Edits to an antibody Fv against a SecDF P1 head subdomain protein

The target was a SecDF P1 head subdomain domain-containing protein from Pelagibacterium.

Target sequence: MRKIVFSLVLGLWASMGFATASAAETLVLDIEEAAMAVDGQTGRPVLDIRLEAGSAKTFGDLTVRHLSEVLDVVLDGKILTSPRVQSPILEGSLRITGDFSEAEVEAMAERIASGATFEVRTGTP

Starting Fv, numbered sequentially along each chain: VH: EVQLVESGGGLVQPGGSLRLSCAASGFTISFGGMHWVRQAPGKGLEWVASIYPGYGSTSYADSVKGRFTISADTSKNTAYLQMNSLRAEDTAVYYCARLFLRSGGKARMYWGQGTLVTVSS VL: DIQMTQSPSSLSASVGDRVTITCRASQSIGNFLAWYQQKPGKAPKLLIYSASNLESGVPSRFSGSRSGTDFTLTISSLQPEDFATYYCQQNGLLSSQILTFGQGTKVEIK

Backbone model:
């Protein structure tokens, strides 16, 4: 089972009925540091990402605009995971979880450090 | 700004022990890896040890394995090198270092200023 | 283990000469290579990171390049302050868990 970095859902959206439909967006994120780690609760390999300050701000703003929406996390054109935004992410830290091996997570970090584009996409596929 | 400050170097007799510290600022050492590198007088640079706290792994050069222990205290944002059973050939300037895996092909290593360890009678 | 073979071990050159120093990795390391300058009694100074990126404050006469597993540091016109020892360094990824240095190249005045 793949884990969503943004997990936990509350059923509050019905009471916020004046929100405009969000436009589809693509946001390229600059990463200050990527690292492999082991999730303490699951024991599984994960990719930890700390965004560069400018990207932390723009990503934070994007998560506010797309609250309760699916966010595709994309590395080098390939969707890694598609979590639902359950709360704003304002600190610029992401943990990419899934059914990944250590080798797969290391390859993700290597591709990031080698110039692969890391981005998030909103709206429809 | 990224800074690494080594301390704990000094004069020690053969067979003695010494603990080096690397205080980090501008980043969190629990994220990624920390490294120790040394340079003996008139010699090249030699990797000594690495720790990845978030991954839970350590590694050592063969020349120090069994005698040196790398560790980290994430609450103090500090890495350590415990050096036991010191020998004359361990005399060197010891540096700590950190690799940042940044996007855009911009991976970069930062270094401290170094601390001198002299193993002599 | 990745080995870094640096050549030459020393060279003599005159001010104004073009100097090249090479470093070969025993296996692919992508662009994860740095070049350092070290003068006697000083810590190594970063010149080039990620194979070809010039560190801030380093003169433009320094450049780095890669062809496969072969890496080159070039000084286009040697200056008096460039007489030093130069090291290449493989920036290990997490999976390697080690750092590997070339043996160094001493650049001396002719």
């Amino acid at each position: 089972m793949r884990k969503i970095v943004f997990s936990l859902v509350l059923g509050l959206w019905a009471s916020m009925g004046f929100a405009t439909a969000s436009a589809a967006e693509t946001l390229v994120l600059d990463i200050e540091e990527a690292a492999m780690a082991v999730d303490g609760q699951t024991g599984r390999p994960v990719l930890d990402i700390r965004l560069e300050a400018g990207s932390a701000k723009t990503f934070g703003d994007l998560t506010v605009r797309h609250l309760s929406e699916v966010l595709d996390v994309v590395l080098d054109g390939k969707i890694l995971t598609s979590p639902r935004v359950q709360s704003p992410i304002l600190e610029g830290s992401l943990r990419i979880t899934g059914d990944f091996s250590e080798a797969e997570v290391e390859a993700m970090a290597e591709r990031i450090a080698s110039g692969a584009t890391f981005e998030v996409r909103t709206g429809t596929p | 700004e990224v800074q690494l400050v080594e301390s704990g170097g000094g004069l020690v007799q053969p067979g003695g022990s010494l603990r080096l510290s690397c205080a980090a600022s501008g980043f969190t050492i629990s994220f990624g890896g920390m490294h120790w590198v040394r340079q003996a007088p008139g010699k090249g640079l030699e990797w000594v040890a690495s720790i990845y706290p978030g991954y839970g792994s350590t590694s050592y050069a063969d020349s120090v394995k069994g005698r040196f222990t790398i560790s980290a205290d994430t609450s103090k944002n500090t890495a350590y090198l415990q050096m036991n059973s010191l020998r004359a050939e361990d005399t060197a300037v010891y540096y700590c270092a950190r690799l940042f895996l940044r996007s855009g092909g911009k991976a970069r290593m930062y270094w401290g200023q170094g601390t001198l360890v002299t193993v002599s009678s | 283990d990745i080995q870094m073979t640096q050549s030459p071990s020393s060279l003599s050159a005159s001010v104004g000469d073009r100097v090249t120093i090479t470093c070969r990795a025993s296996q692919s390391i992508g662009n994860f290579l740095a070049w350092y300058q070290q003068k006697p009694g000083k810590a190594p100074k970063l010149l080039i990171y990620s194979a070809s990126n010039l560190e801030s404050g380093v003169p433009s006469r320094f450049s780095g390049s890669r062809s496969g597993t072969d890496f080159t540091l070039t000084i286009s016109s040697l200056q008096p302050e460039d007489f030093a020892t130069y090291y290449c360094q493989q920036n290990g990824l997490l999976s390697s868990q080690i750092l590997t240095f070339g043996q160094g190249t001493k650049v001396e005045i002719k």

All structures and effects reported here are model predictions, plausible but not checked by experiment.

The first variant combined heavy Y52R/R98K with light S95L. Heavy Y52 had no steady contact, heavy R98 formed a salt bridge with target E33, and light S95 grazed target E106. By the model's reckoning, the variant bound more strongly, and it became the parent sequence. Heavy R52 gained a salt bridge to E106 on the target's acidic helix, the likeliest source of the improvement. Heavy K98 kept the bridge to E33, and light L95 made no steady contact.

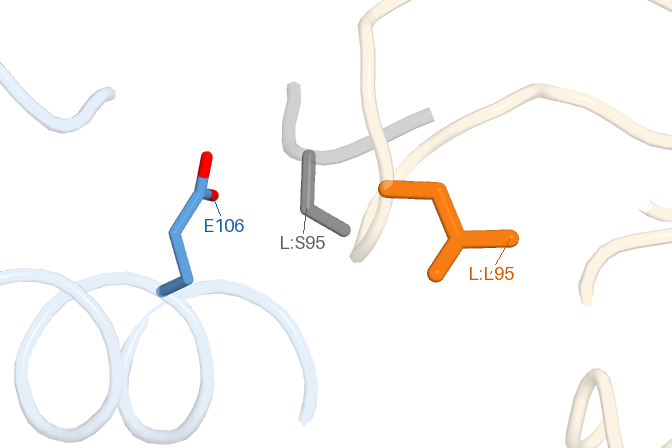
Light S95L near target E106, with the old side chain gray, the new one orange and target residues blue. The close-ups each come from a single predicted structure, whose polar contacts are dashed; the text counts only contacts that most of the models share.

Heavy G104D with light F32W changed a CDR-H3 glycine that brushed target I112 and G115, and a CDR-L1 ring resting on helix residues E110 and A113. Of the two, the parent sequence was by far the better predicted binder. The variant could not be placed reliably on the target. The larger ring may have crowded the helix, or the acidic surface may have repelled the aspartate.

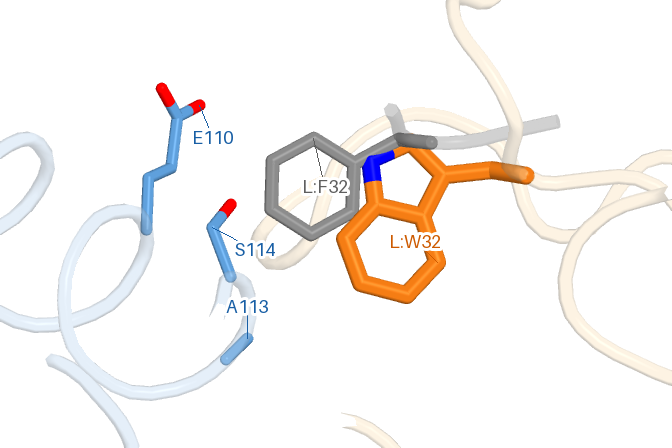
Light F32W with target E110, A113 and S114.

Heavy F31Y/Y55N altered two aromatics. F31, in CDR-H1, lay across target strand residues E33, A34, A35, D48, I49 and R50, while Y55, in CDR-H2, packed against target M36, V38 and E102 and hydrogen-bonded to E102. The model called a large loss of binding. No dependable structure emerged, but burying a hydroxyl at heavy 31 or losing nonpolar surface at heavy 55 could have been costly.

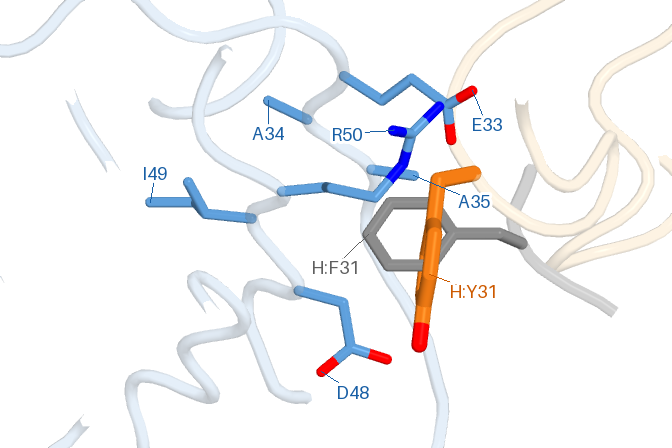
Heavy F31Y with target E33, A34, A35, D48, I49 and R50.

Heavy L101Y was paired with light F32S/L94I. Heavy L101 made a backbone hydrogen bond to target A34 and touched A113; light F32 lay on target E110 and A113, and light L94 on E106 and E110. Predicted affinity turned out much lower. Heavy Y101 preserved the leucine's contacts, but light S32 lost hold of the target and light I94 moved to A109. Reduced nonpolar cover on the helix was a plausible cause.

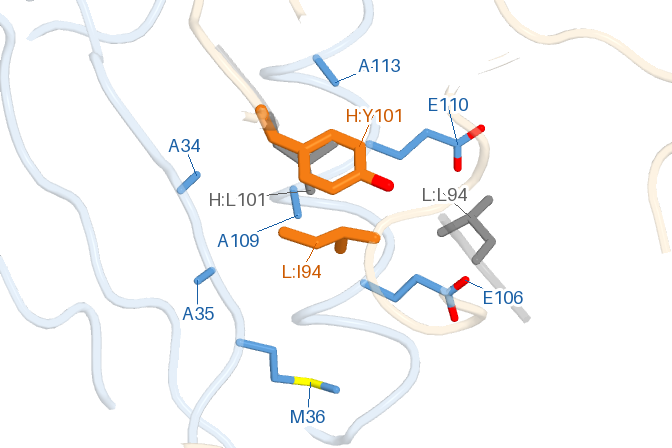
Heavy L101Y and light L94I with target A34, A35, M36, E106, A109, E110 and A113.

Heavy G104A/G105V with light F32Y replaced two glycines skimming the target between I112 and G115, along with the ring on E110 and A113. Computed affinity stood far below that of the parent sequence. The binding mode was uncertain. Branched valine may have restricted the CDR-H3 backbone, or tyrosine, like tryptophan, may have been too large at light 32.

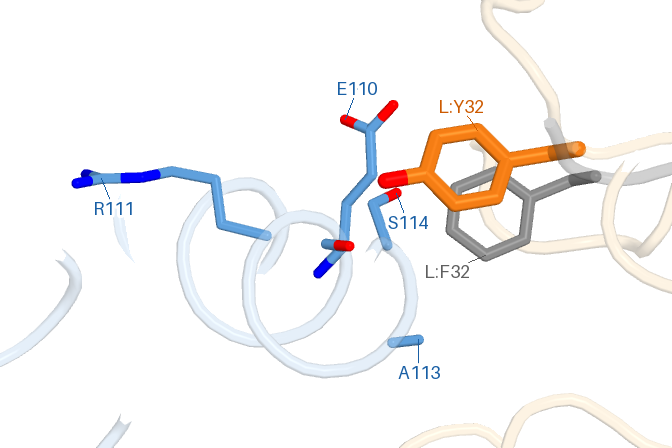
Light F32Y, overlaid on the parent sequence's pose, with target E110, R111, A113 and S114.

In heavy F27W/A107P with light F32M, the old heavy residues only grazed target R50 and A113, respectively, whereas light F32 packed on E110 and A113. The edits seemed to hurt predicted binding. Heavy W27 had no steady contact, heavy P107 still grazed A113, and light M32 merely brushed A113 and S114. Looser packing on the helix probably contributed.

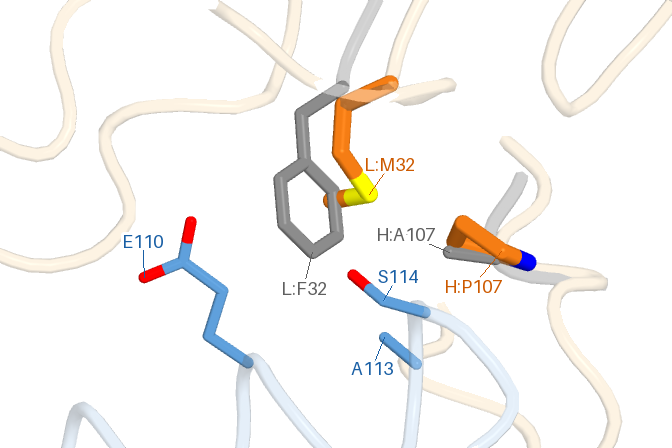
Light F32M and heavy A107P with target E110, A113 and S114.

Heavy K106R with light G30L changed a lysine that just reached target A113 and a glycine without steady contact. The model reckoned the variant a stronger binder, and it became the parent sequence. Heavy R106 formed a salt bridge with target loop residue E52, and light L30 brushed S114. Arginine's longer reach and broad charged tip may have secured a pairing that lysine missed.

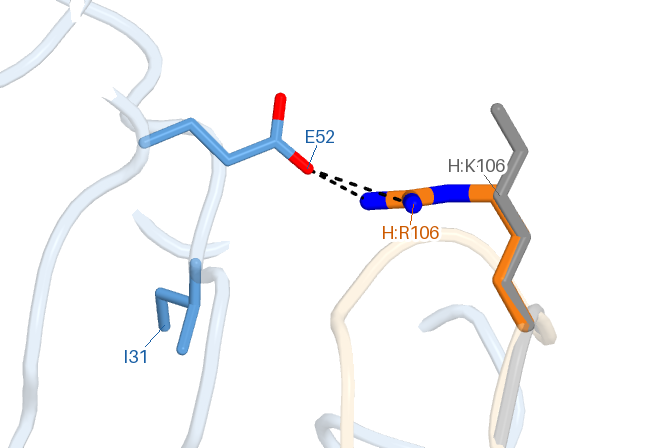
Heavy K106R with target I31 and E52.

Heavy F31L/R52K/L99M involved the ring on the target strands, the salt bridge to target E106 and a leucine grazing target E33. Between parent sequence and variant, the parent was the better predicted binder. Heavy K52 and M99 reproduced the earlier contacts, but heavy L31 held only E33 and A35, losing D48, I49 and R50. Leucine was probably too short to span both strands.

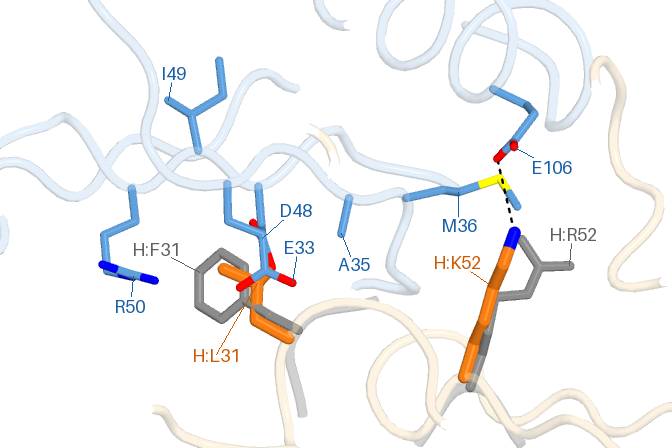
Heavy F31L/R52K with target E33, A35, M36, D48, I49, R50 and E106.

Heavy F100W/R106S with light L94A changed residues that, in turn, packed on target E33, paired with E52 and rested on E106. The computed verdict on binding was a large loss. The model found no convincing arrangement for the complex. Removal of the salt bridge, crowding by tryptophan and shortening of the leucine were all possible causes.

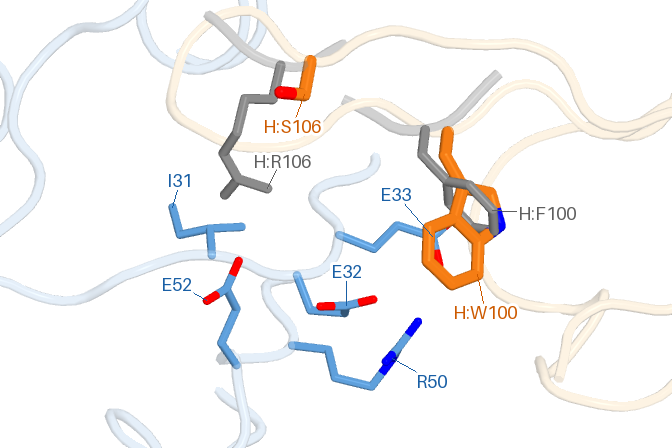
Heavy F100W/R106S with target I31, E32, E33, R50 and E52.

Heavy K98G/F100M with light L93F replaced the salt bridge and the ring that both engaged target E33, plus a leucine grazing target E110. Modelled affinity came out much lower. None of the new residues held a steady contact, and the Fv shifted, separating heavy Y55 from target V38, heavy L101 from A113 and light F32 from E110. The grip on E33 may have helped orient the whole antibody.

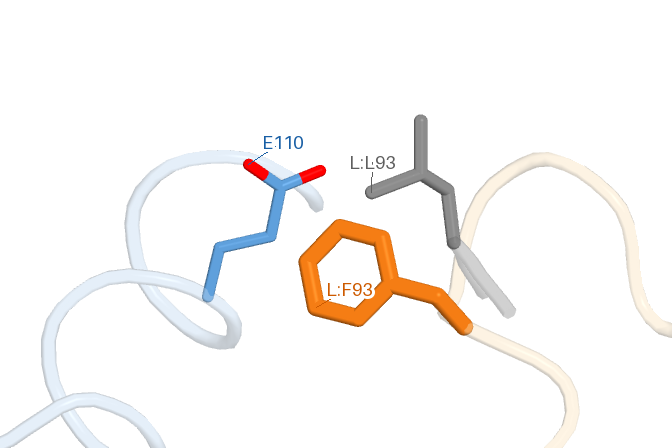
Light L93F with target E110.

Heavy F31M/Y55V/G104Y changed the ring spanning the target strands, the tyrosine on target M36, V38 and E102, and the glycine beside target I112 and G115. Predicted affinity stood about level with that of the parent sequence, which was retained. Heavy M31 covered the phenylalanine's patch as well as A34, whereas heavy V55 touched only M36. Heavy Y104 packed on G115 and T117 and made a backbone hydrogen bond to I112. Heavy G105 gained a similar bond to A113, although heavy L101 lost its packing there. Gains and losses may have cancelled, and bulk alone was evidently no obstacle at heavy 104.

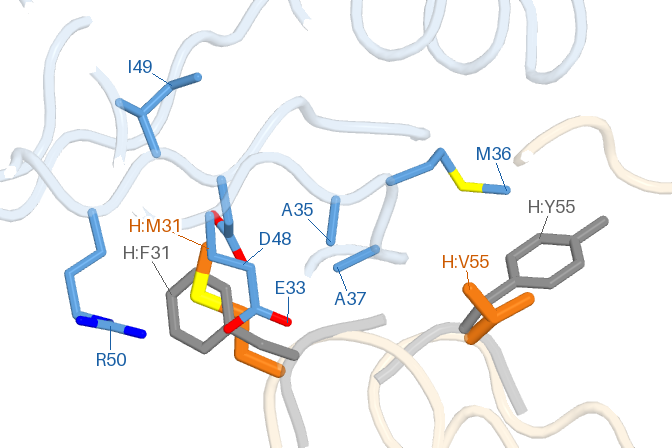
Heavy F31M/Y55V with target E33, A35, M36, A37, D48, I49 and R50.

Heavy G33I/G54A was combined with light F32L. Heavy G33 had no steady contact, heavy G54 made a backbone hydrogen bond to target V38, and light F32 lay on E110 and A113. The edits appeared to help predicted binding and were carried into the parent sequence. Light L32 kept both helix contacts and added S114, against which light L30 now also packed. Neither new heavy residue touched the target steadily, but heavy R52 gained a hydrogen bond to the M36 backbone, and heavy Y55 exchanged M36 and E102 for A37. Compact, nonpolar leucine may have fitted the helix better, though reshaping of the heavy loops could also have contributed.

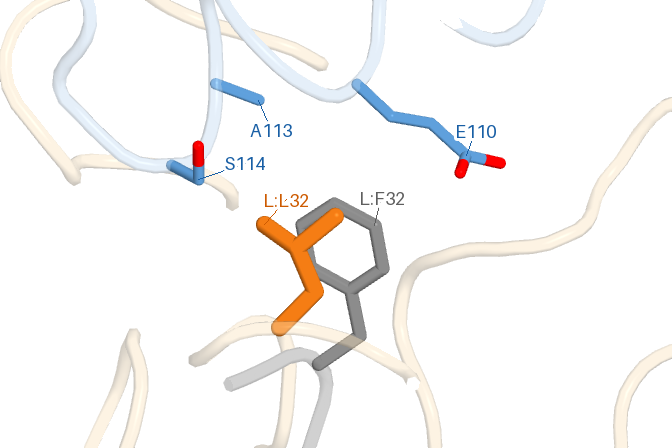
Light F32L with target E110, A113 and S114.

Heavy F31V/S103K with light G92H altered the ring on the target strands, a serine hydrogen-bonded to the backbone of target I31, and a glycine grazing target E110. In the model's estimate, the variant was a far weaker binder. Its position on the target was unresolved. Valine was probably too short to span the strands, and lysine may have disrupted the close pairing with I31.

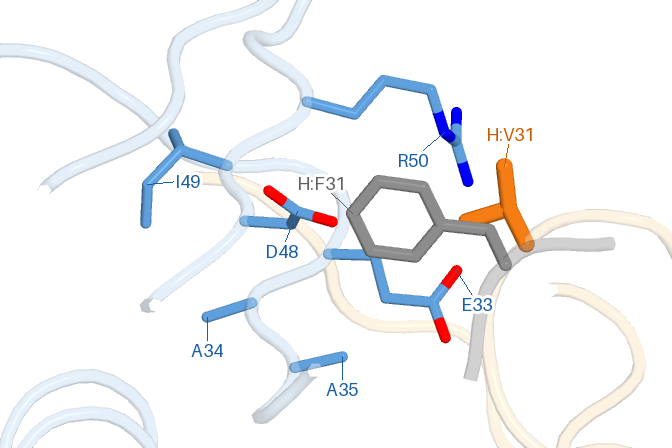
Heavy F31V, overlaid on the parent sequence's pose, with target E33, A34, A35, D48, I49 and R50.

Heavy L101R with light L94D/L95E put charges in place of leucines. Heavy L101 bonded to the target A34 backbone and packed on A109 and A113, light L94 made a backbone hydrogen bond to target E110, and light L95 now lay on E102, A103 and E106. Of the two, the parent sequence was predicted to bind far better. Heavy R101 kept A34 and A113 and gained a salt bridge to E106, but light D94 and E95 only brushed E106 and E110, and light L93 lost its backbone bond to E110. Repulsion from the helix glutamates probably outweighed the new bridge.

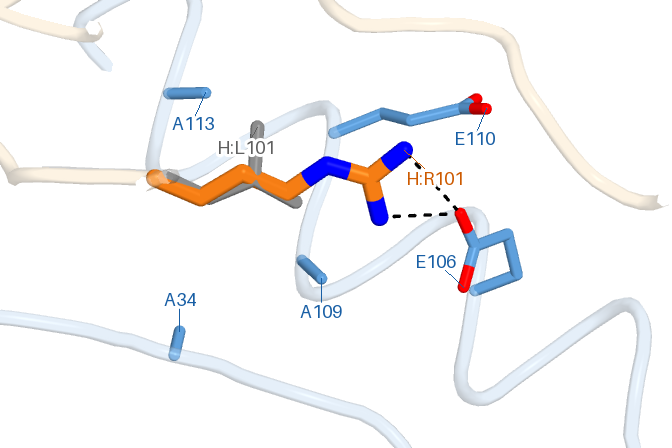
Heavy L101R with target A34, E106, A109, E110 and A113.

The best design carried heavy G33I/Y52R/G54A/R98K/K106R and light G30L/F32L/S95L. It was predicted to bind far better than the starting Fv, with a confidently modelled interface.

Final sequence: VH: EVQLVESGGGLVQPGGSLRLSCAASGFTISFGIMHWVRQAPGKGLEWVASIRPAYGSTSYADSVKGRFTISADTSKNTAYLQMNSLRAEDTAVYYCAKLFLRSGGRARMYWGQGTLVTVSS VL: DIQMTQSPSSLSASVGDRVTITCRASQSILNLLAWYQQKPGKAPKLLIYSASNLESGVPSRFSGSRSGTDFTLTISSLQPEDFATYYCQQNGLLLSQILTFGQGTKVEIK

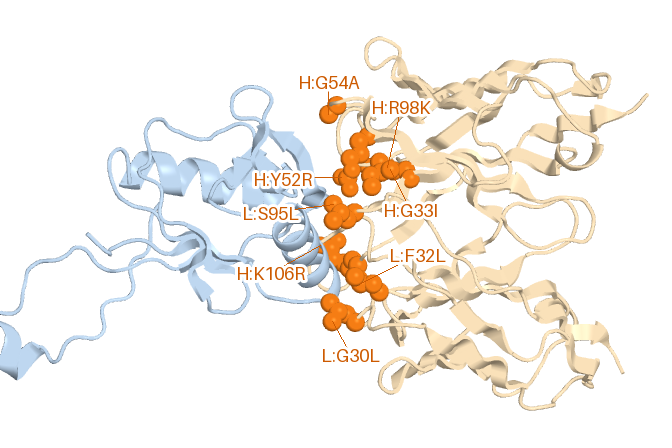
The final complex, with the target pale blue, the binder pale orange and side chains that differ from the start as orange spheres.

Because edits were always made in groups, individual preferences remained inferences. Along the target strands, the predictions favored phenylalanine, or possibly methionine, at heavy 31, phenylalanine at heavy 100, and leucine and serine at heavy 101 and 103, whose backbones paired with target A34 and I31. They favored basic residues at heavy 98 and 106, facing target E33 and E52, and arginine at heavy 52, which finally bonded to the M36 backbone. Heavy Y55 covered target A37 and V38. Against the helix, they favored leucines at light 30, 32, 93, 94 and 95, supplying nonpolar packing or backbone bonds to E110. They disfavored acidic residues near the helix glutamates, shorter side chains or tyrosine at heavy 31, larger rings or serine at light 32, and loss of the contacts with target E33.